A protein surface where a strand runs beside a helix, with lysines scattered among acidic and aromatic groups, poses an awkward chemical problem: a binder has to repay the cost of stripping water from every polar group it covers. The site here, on human FERM and PDZ domain-containing protein 2 (FRMPD2), was of that kind, and the binder was a 123-residue nanobody.

Target sequence: RDLCVVLLNGQHLEVKCDVESTVGAVFNAVTSFANLEELTYFGLAYMKSKEFFFLDSETRLCKIAPEGWREQPQKTSMNTFTLFLRIKFFVSHYGLLQHSLTRHQFYLQLRKDILEERLYCNEEILLQLGVLALQAEFGNYPKEQVESKPYFHVEDYIPASLIERMTALRVQVEVSEMHRLSSALWGEDAELKFLRVTQQLPEYGVLVHQVFSEKRRPEEEMALGICAKGVIVYEVKNNSRIAMLRFQWRETGKISTYQKKFTITSSVTGKKHTFVTDSAKTSKYLLDLCSAQHGFNAQMG

Starting nanobody: EVQLVESGGGLVQPGGSLTLSCAASGFTFSDYALAWYRQAPGKKRELVAGITSGGSTVYMDSVKGRFTISRDNAKNSVYLQMNSLRAEDTAVYYCAKEFGYDYLTGEYYFDYWGQGTLVTVSS

Co-folded model of the target and the binder:
């Protein structure tokens, strides 16, 4: 049977596997194909409602495959099985990554997360990151460029929401001028500066998942941000999230689950904070994700 | 409602064997770790053995090599095979389900005990 793995460079890789194969077997095949050596930061995930859910290596593919995948050899939209190679664990500084290919993968995911608005930052930083990505691909400003003539597609470097607010023309002019005034920078050096800027963002390395208030009004949307440093609780309104609480791991006494409920107990105050998820499976996943991120944080010291 | 029902306890002589069983219901059994705890009269409840959802096991030092924990996800059951029993193994044995993670100890912790099953090892 075949499944599709989407790589961070956008490549779709077809992987041949048995119906009894595990996620780990696919991960090994994909990372070998991509020549990745620093594997501990990466995982395979499926996408559900615009969120990525990482899979355990022991999980059998048949437990997560779409209906009909086992029985039908020909690929259709109904039986297409797609997984994503994503970064699960984000280092605090890109200098901790030993190989340039690993740093390139971090750059690719962070750039994609900026463009797809999974990672937020202010307008000035968005423009700076767009210029750095442009420099990474094309190097210095074209010397014989006509000032008003575009040489890049703004949507490839700047998120759609900023383009809508500023207009495409203004974005093109601003990015071009910033590019023209920038110091000589290209390729990996531009990518490293991109990484330097993004690793300073408050939401760098934060895995965000939708949850709901335990209150009687379940329409009140919230989110949990889970990262190496701890857990962030967000209130969500109008596609915007505002951090309400932050728990560093040392301030987190216990996390527990019961059915759809996920509860954080503060070790400082003893106060319990309970959230509702869409299923018991999601509550368990969030608990395990917290445990994994805590373990990663301890390793980085 | 989460339910855990222990069985298989009894009176056995030193060096003998018993198999404890725990039938579980009210949750997706295959997604959670299970454990056996025991409590002797006048002593604290202690972890005997644990098994993760993936099948990895842990044992307290005094039972390593003598006890084996296993699970059958099709039957929603966890088992404790106890061999080479000693007088100090006399206790009430409890089945437990993963409940959460304790960041002070750095370990998953368990809850949802039943009434337990008594194991008595005496000559």
């Amino acid at each position: 049977r075949d499944l599709c793995v989407v790589l961070l460079n956008g490549q779709h890789l077809e992987v041949k596997c048995d119906v009894e194969s595990t996620v780990g077997a696919v991960f090994n095949a994909v990372t070998s194909f991509a020549n990745l050596e620093e594997l501990t930061y990466f995982g395979l995930a499926y996408m559900k409602s615009k969120e990525f859910f990482f899979l355990d290596s022991e999980t059998r593919l048949c437990k997560i495959a779409p209906e009909g995948w086992r029985e039908q050899p020909q690929k259709t939209s109904m039986n297409t099985f797609t997984l994503f190679l994503r970064i699960k664990f984000f280092v605090s500084h890109y200098g901790l990554l030993q190989h340039s290919l690993t740093r390139h993968q971090f750059y690719l995911q962070l750039r994609k997360d900026i463009l797809e608005e999974r990672l937020y930052c202010n307008e000035e930083i968005l423009l700076q990151l767009g210029v750095l990505a442009l420099q990474a691909e094309f190097g210095n400003y074209p010397k014989e460029q006509v000032e008003s003539k575009p040489y890049f597609h703004v949507e490839d470097y700047i998120p759609a929401s900023l383009i809508e607010r500023m207009t495409a023309l203004r974005v093109q002019v601003e990015v071009s001028e910033m590019h023209r005034l920038s110091s000589a920078l290209w390729g990996e050096d531009a990518e490293l500066k991109f990484l330097r800027v993004t690793q300073q963002l408050p939401e760098y390395g934060v895995l965000v998942h939708q949850v709901f208030s335990e209150k009687r009004r379940p329409e009140e949307e919230m989110a949990l941000g889970i990262c190496a440093k701890g857990v962030i609780v967000y209130e969500v309104k109008n596609n915007s999230r505002i951090a309400m609480l932050r728990f560093q791991w040392r301030e987190t006494g216990k996390i527990s689950t019961y059915q759809k409920k996920f509860t954080i107990t503060s070790s400082v105050t003893g106060k319990k904070h309970t959230f509702v998820t869409d299923s018991a499976k999601t509550s368990k996943y969030l608990l395990d994700l917290c445990s994994a991120q805590h373990g990663f944080n301890a390793q980085m010291g | 409602e989460v339910q855990l029902v222990e069985s298989g306890g009894g009176l056995v002589q030193p060096g003998g064997s018993l198999t404890l069983s725990c039938a579980a219901s009210g949750f997706t059994f295959s997604d959670y770790a299970l454990a056996w705890y025991r409590q002797a009269p006048g002593k604290k409840r202690e972890l005997v053995a644990g098994i993760t959802s993936g099948g990895s096991t842990v044992y307290m030092d005094s039972v390593k090599g003598r006890f084996t924990i296993s699970r059958d996800n099709a039957k929603n059951s966890v088992y404790l095979q106890m061999n080479s029993l000693r007088a100090e193994d006399t206790a009430v044995y409890y089945c437990a389900k993963e409940f959460g993670y304790d960041y002070l100890t750095g370990e998953y912790y368990f809850d949802y005990w039943g009434q337990g099953t008594l194991v008595t090892v005496s000559s």

All structures and changes in binding came from computational prediction, and none was measured at the bench. Numbering runs sequentially along each chain rather than by an antibody scheme. Each design was made from the best one so far, called the parent sequence. The starting nanobody had no reliable pose on the target.

The first design combined Tyr32→Leu in CDR1 with Tyr108→Arg in CDR3, and by the model's reckoning it was as poor a binder as the parent sequence. Neither molecule could be placed with confidence, so there were no contacts to interpret. Both tyrosines stayed.

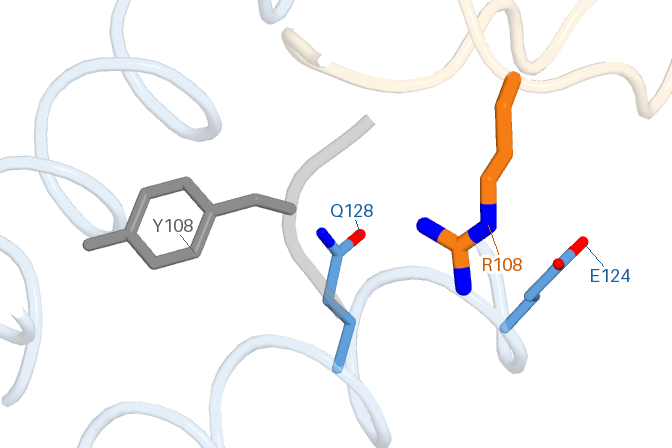
Tyr108→Arg near target Glu124 and Gln128, with the old binder laid onto the new pose, the old side chain in gray, the new one in orange and target residues in blue. In every panel, a dashed line is a polar contact in that particular model; the discussion ignores those that don't recur across predictions.

Next came Gly106→Glu and Glu107→Gly in CDR3, whose predicted effect on binding was strongly positive. The nanobody now took up a defined pose, although its Glu106 only grazed target His294 and its Gly107 had no lasting contact. So little contact hardly explained the gain; shifting the charge and the flexible glycine may have let the loop adopt a more suitable shape. This became the parent sequence.

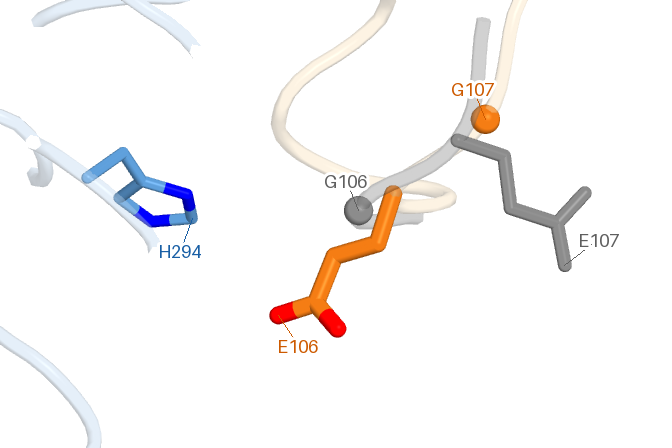
Gly106→Glu and Glu107→Gly, shown with target His294.

The CDR3 replacements Tyr101→Val, Asp102→Tyr and Tyr103→Gln were together classed as sharply reducing predicted affinity. In the parent sequence, binder Tyr101 and Tyr103 made main-chain hydrogen bonds to the backbone of target Ile255 and Gly253, respectively, much as one strand pairs with another. Binder Asp102 lay against target Lys254, while Tyr103 nestled among target residues including Trp249, Thr252 and His294. The variant had no credible pose and was dropped. Backbone pairing probably needed support from these side chains, though no single replacement could be blamed.

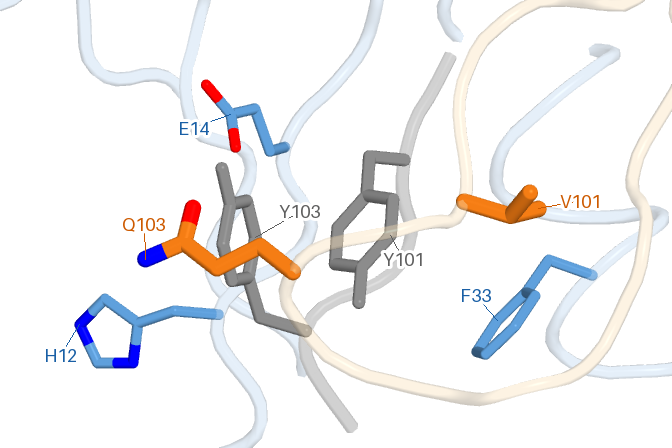
Tyr103→Gln and Tyr101→Val near target His12, Glu14 and Phe33, with the old binder superposed on the new pose.

With Glu106→Gly and Gly107→Thr, the binder was expected to bind less tightly, and the parent sequence stood. The glancing contact with target His294 disappeared, neither new residue found a steady partner, and binder Tyr112 came away from target Tyr258. Still, this design had a pose while differing from the start only by threonine at 107, suggesting that the original Glu107 had been an obstacle.

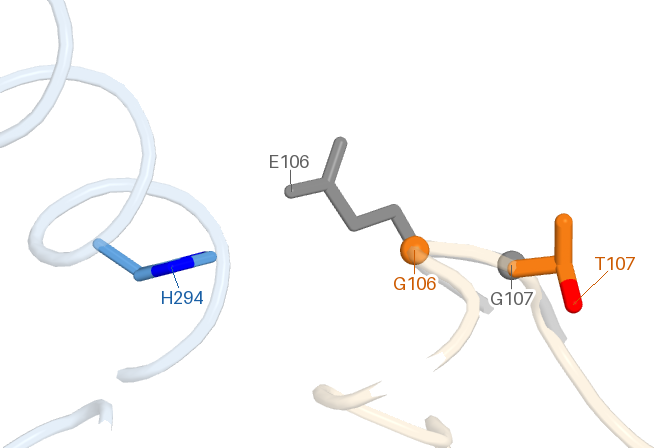
Glu106→Gly and Gly107→Thr, shown with target His294.

A design carrying Asp31→Tyr, Gly100→Val and Tyr109→Gln was predicted to associate far less readily than the parent sequence. Binder Asp31 had formed a salt bridge with target Lys281, binder Tyr109 had rested on target Lys254, and binder Gly100 had skimmed target Ile255, Ser256 and Leu287. No dependable pose survived. Losing the charge pair, losing the aromatic face or crowding the strand with a branched valine could each have been responsible, and all three replacements were discarded.

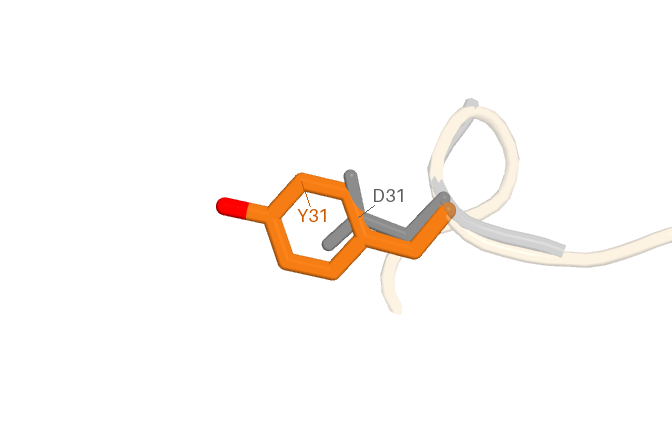
Asp31→Tyr, with the old binder laid onto the new pose and no target residue near enough to draw.

The next design joined Thr52→Arg in CDR2 to Tyr103→Ile, Leu104→Glu, Glu106→Gly and Gly107→Thr in CDR3, and the model judged it a stronger binder than the parent sequence. Binder Ile103 kept the backbone bond to target Gly253 and the packing against Trp249, Thr252 and His294, while giving up Lys254 and Ile255. Binder Tyr101 newly settled against target Ser291 and His294, hydrogen-bonding to the histidine. Perhaps the smaller residue at 103 made room for it.

Binder Arg52 and Thr107 had no persistent contacts, and Glu104 and Gly106 touched the target only lightly. The credit belonged to the whole set, which included the pair at 106 and 107 that had been unfavorable alone. All five replacements were carried forward.

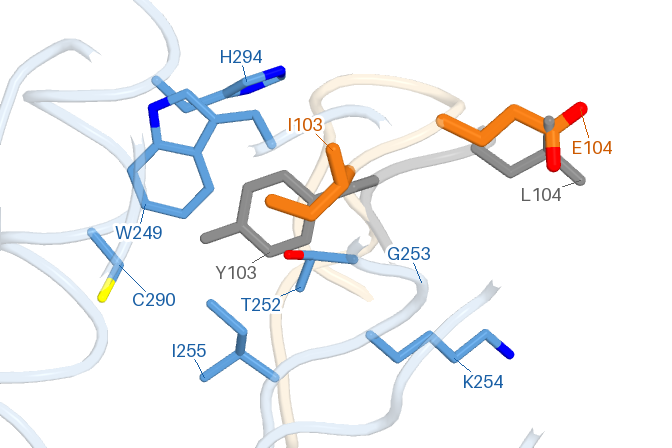
Tyr103→Ile and Leu104→Glu among target residues including Trp249, Thr252, Gly253 and His294.

Glu98→Tyr, alone in CDR3, had a strongly negative effect on computed binding. The binder's glutamate had formed a salt bridge with target Lys284 while sitting close to target Asp288. Removing it might have relieved that repulsion, yet the model could no longer place the nanobody reliably. Presumably the salt bridge outweighed the repulsion, or the ring was too bulky for the space. Glu98 was retained.

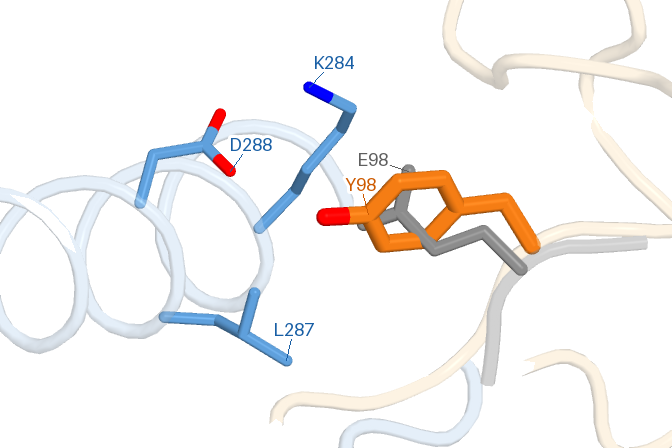
Glu98→Tyr beside target Lys284, Leu287 and Asp288.

Gly50→Tyr with Ile103→Val came out as roughly affinity-neutral in the prediction. Binder position 50, in CDR2, had no steady contact before or after. Binder Val103 preserved the isoleucine's contacts and added target Ile255, and binder Glu98 gained packing against target Lys284. Either β-branched hydrophobic residue seemed acceptable at 103, but the parent sequence was kept.

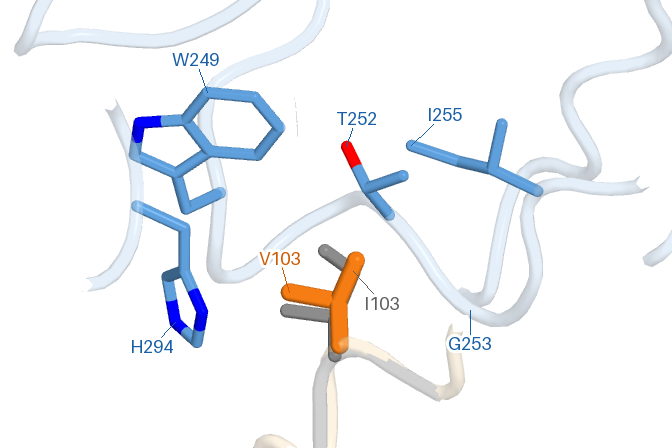
Ile103→Val with target Trp249, Thr252, Gly253, Ile255 and His294.

With Asp31→Glu and Ile103→Val, the nanobody was expected to bind less tightly. Valine packed as in the preceding design, but binder Glu31 traded the salt bridge to target Lys281 for simple packing and a backbone hydrogen bond with target Lys284. Hydrogen bonds from binder Phe99 to target Thr257 and from binder Tyr108 to target Ser291 were lost, although binder Ser56 gained one to target Glu58. Since valine had just been tolerated, suspicion fell on glutamate's extra methylene, which can misplace an otherwise identical charge. That replacement was not tested alone, and neither was kept.

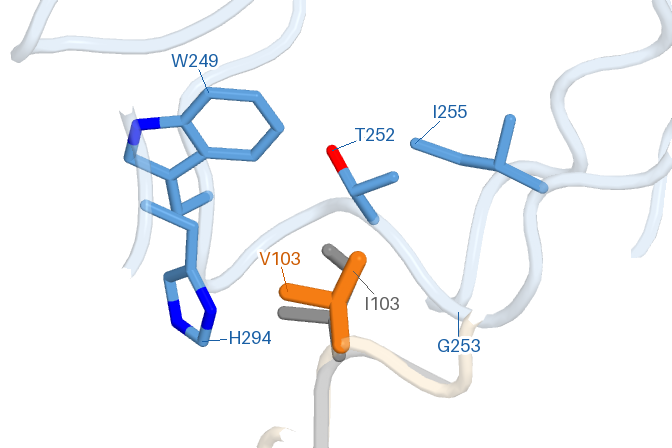
Ile103→Val in this design, surrounded by target Trp249, Thr252, Gly253, Ile255 and His294.

The variant with Thr28→Asp in CDR1 and Phe99→Thr in CDR3 was modelled as associating more readily than the parent sequence. Binder Thr99 gave up the phenylalanine's packing against target Ser256 but held the backbone bond to Thr257. Binder position 28, previously without a steady partner, now brushed target Ala280 and Lys281. Threonine's preference for extended strands may have helped, as may an extra negative charge near a lysine. Both replacements entered the parent sequence.

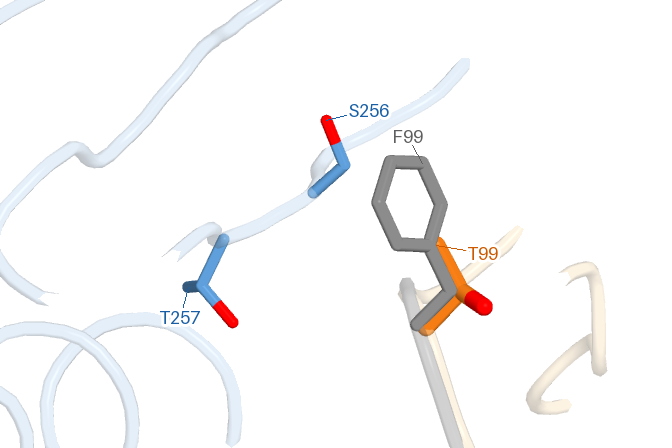
Phe99→Thr alongside target Ser256 and Thr257.

By the model's reckoning, the Gly50→Ala variant was about as good a binder as the parent sequence. Like glycine and tyrosine before it, alanine at this position made no steady contact with the target. Binder Asp28 leaned more fully on target Lys281 without evident benefit, and Gly50 stayed.

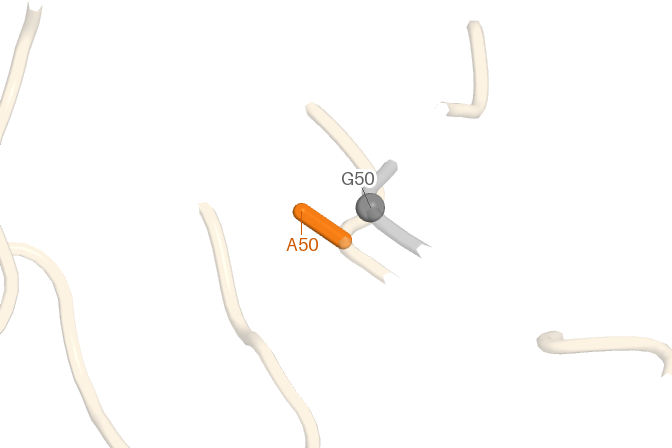
Gly50→Ala, with no target residue close enough to be drawn.

The predicted effect of Ser53→His in CDR2 was essentially neutral. Where serine had been unengaged, the histidine lay against target Asp56 and hydrogen-bonded to it. Other gains included a salt bridge from binder Arg52 to the same aspartate and a backbone hydrogen bond between binder Ser30 and target Lys63. However, binder Tyr112 lost its contact with target Tyr258, so gains on one side may have been offset on the other. The replacement was not adopted.

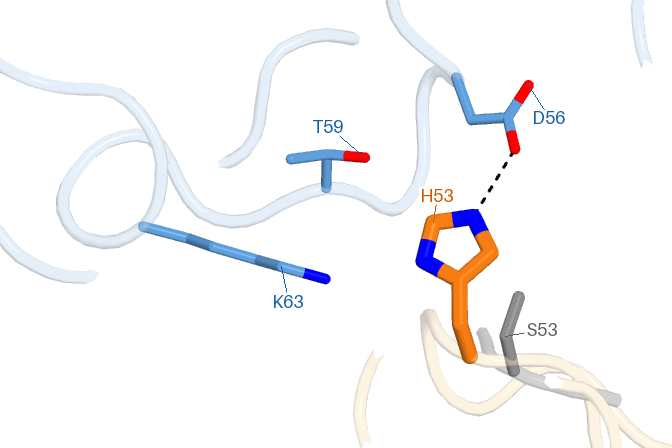
Ser53→His with target Asp56, Thr59 and Lys63.

Tyr32→Gln in CDR1 was classed as leaving computed affinity about unchanged. The tyrosine had lain against target Lys284, which glutamine scarcely reached, and binder Asp31 lost a salt bridge to target Lys63. In possible compensation, binder Glu98 packed against target Lys284 and binder Val2 against target Tyr258. The ring appeared dispensable, but it remained in the parent sequence.

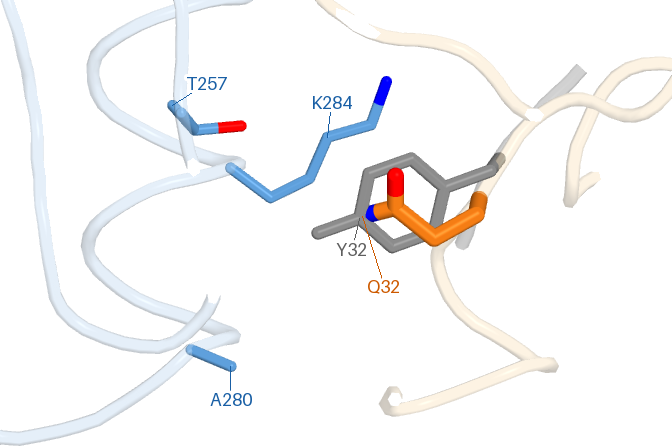
Tyr32→Gln near target Thr257, Ala280 and Lys284.

With Ser30→Asp in CDR1, the binder was expected to bind about as tightly as before. A marginal contact with target Lys63 became a salt bridge, but surface ion pairs often recover little more than their desolvation cost, and binder Asp31 already paired with that lysine in the parent sequence. Ser30 was retained.

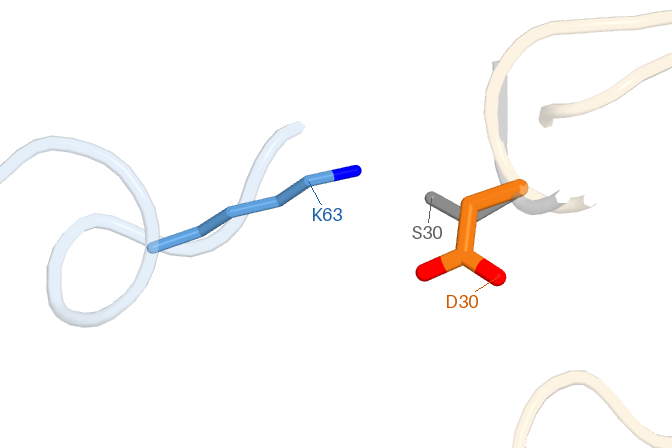
Ser30→Asp beside target Lys63.

The best design overall was therefore the one that introduced Asp28 and Thr99. Relative to the start it carried Thr28→Asp, Thr52→Arg, Phe99→Thr, Tyr103→Ile, Leu104→Glu and Glu107→Thr, and it was predicted to bind far better, with a confidently modelled interface.

Final nanobody: EVQLVESGGGLVQPGGSLTLSCAASGFDFSDYALAWYRQAPGKKRELVAGIRSGGSTVYMDSVKGRFTISRDNAKNSVYLQMNSLRAEDTAVYYCAKETGYDIETGTYYFDYWGQGTLVTVSS

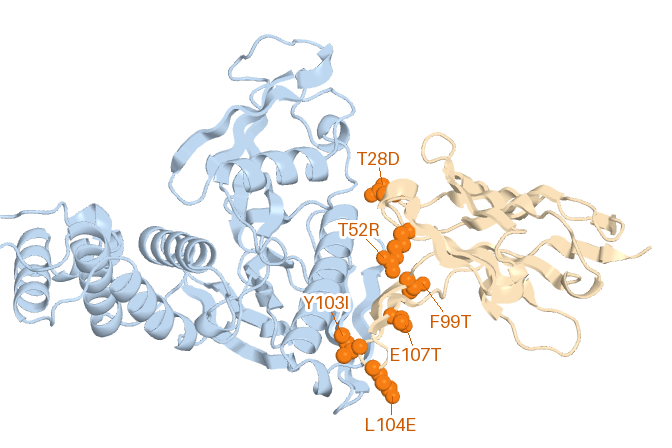
The whole final complex, with the target in pale blue, the binder in pale orange and side chains that differ from the start as orange spheres.

The predictions favored a binder whose CDR3 paired with the target strand, with backbone bonds from binder Thr99, Tyr101 and Ile103 to target Thr257, Ile255 and Gly253, respectively. Position 99 needed no ring, and a compact hydrophobic isoleucine or valine suited position 103, beside target Trp249. Binder tyrosines covered the surroundings: 101 at target Ser291 and His294, 108 at Leu287, Asp288 and Ser291, 112 at Tyr258, and 109, together with binder Asp102, at Lys254. Carboxylates answered the helical lysines, with binder Asp31 bridging to target Lys63 and Lys281, and binder Glu98 to target Lys284.

The predictions argued against tyrosine at 98 and wholesale changes to 101–103 and, less certainly, against glutamate at 107 or disturbing Asp31, Gly100 and Tyr109. Extra polar contacts from binder positions 30 and 53 brought no clear predicted gain, so the priority was to preserve the paired backbone, the packing around it and the salt bridges from positions 31 and 98.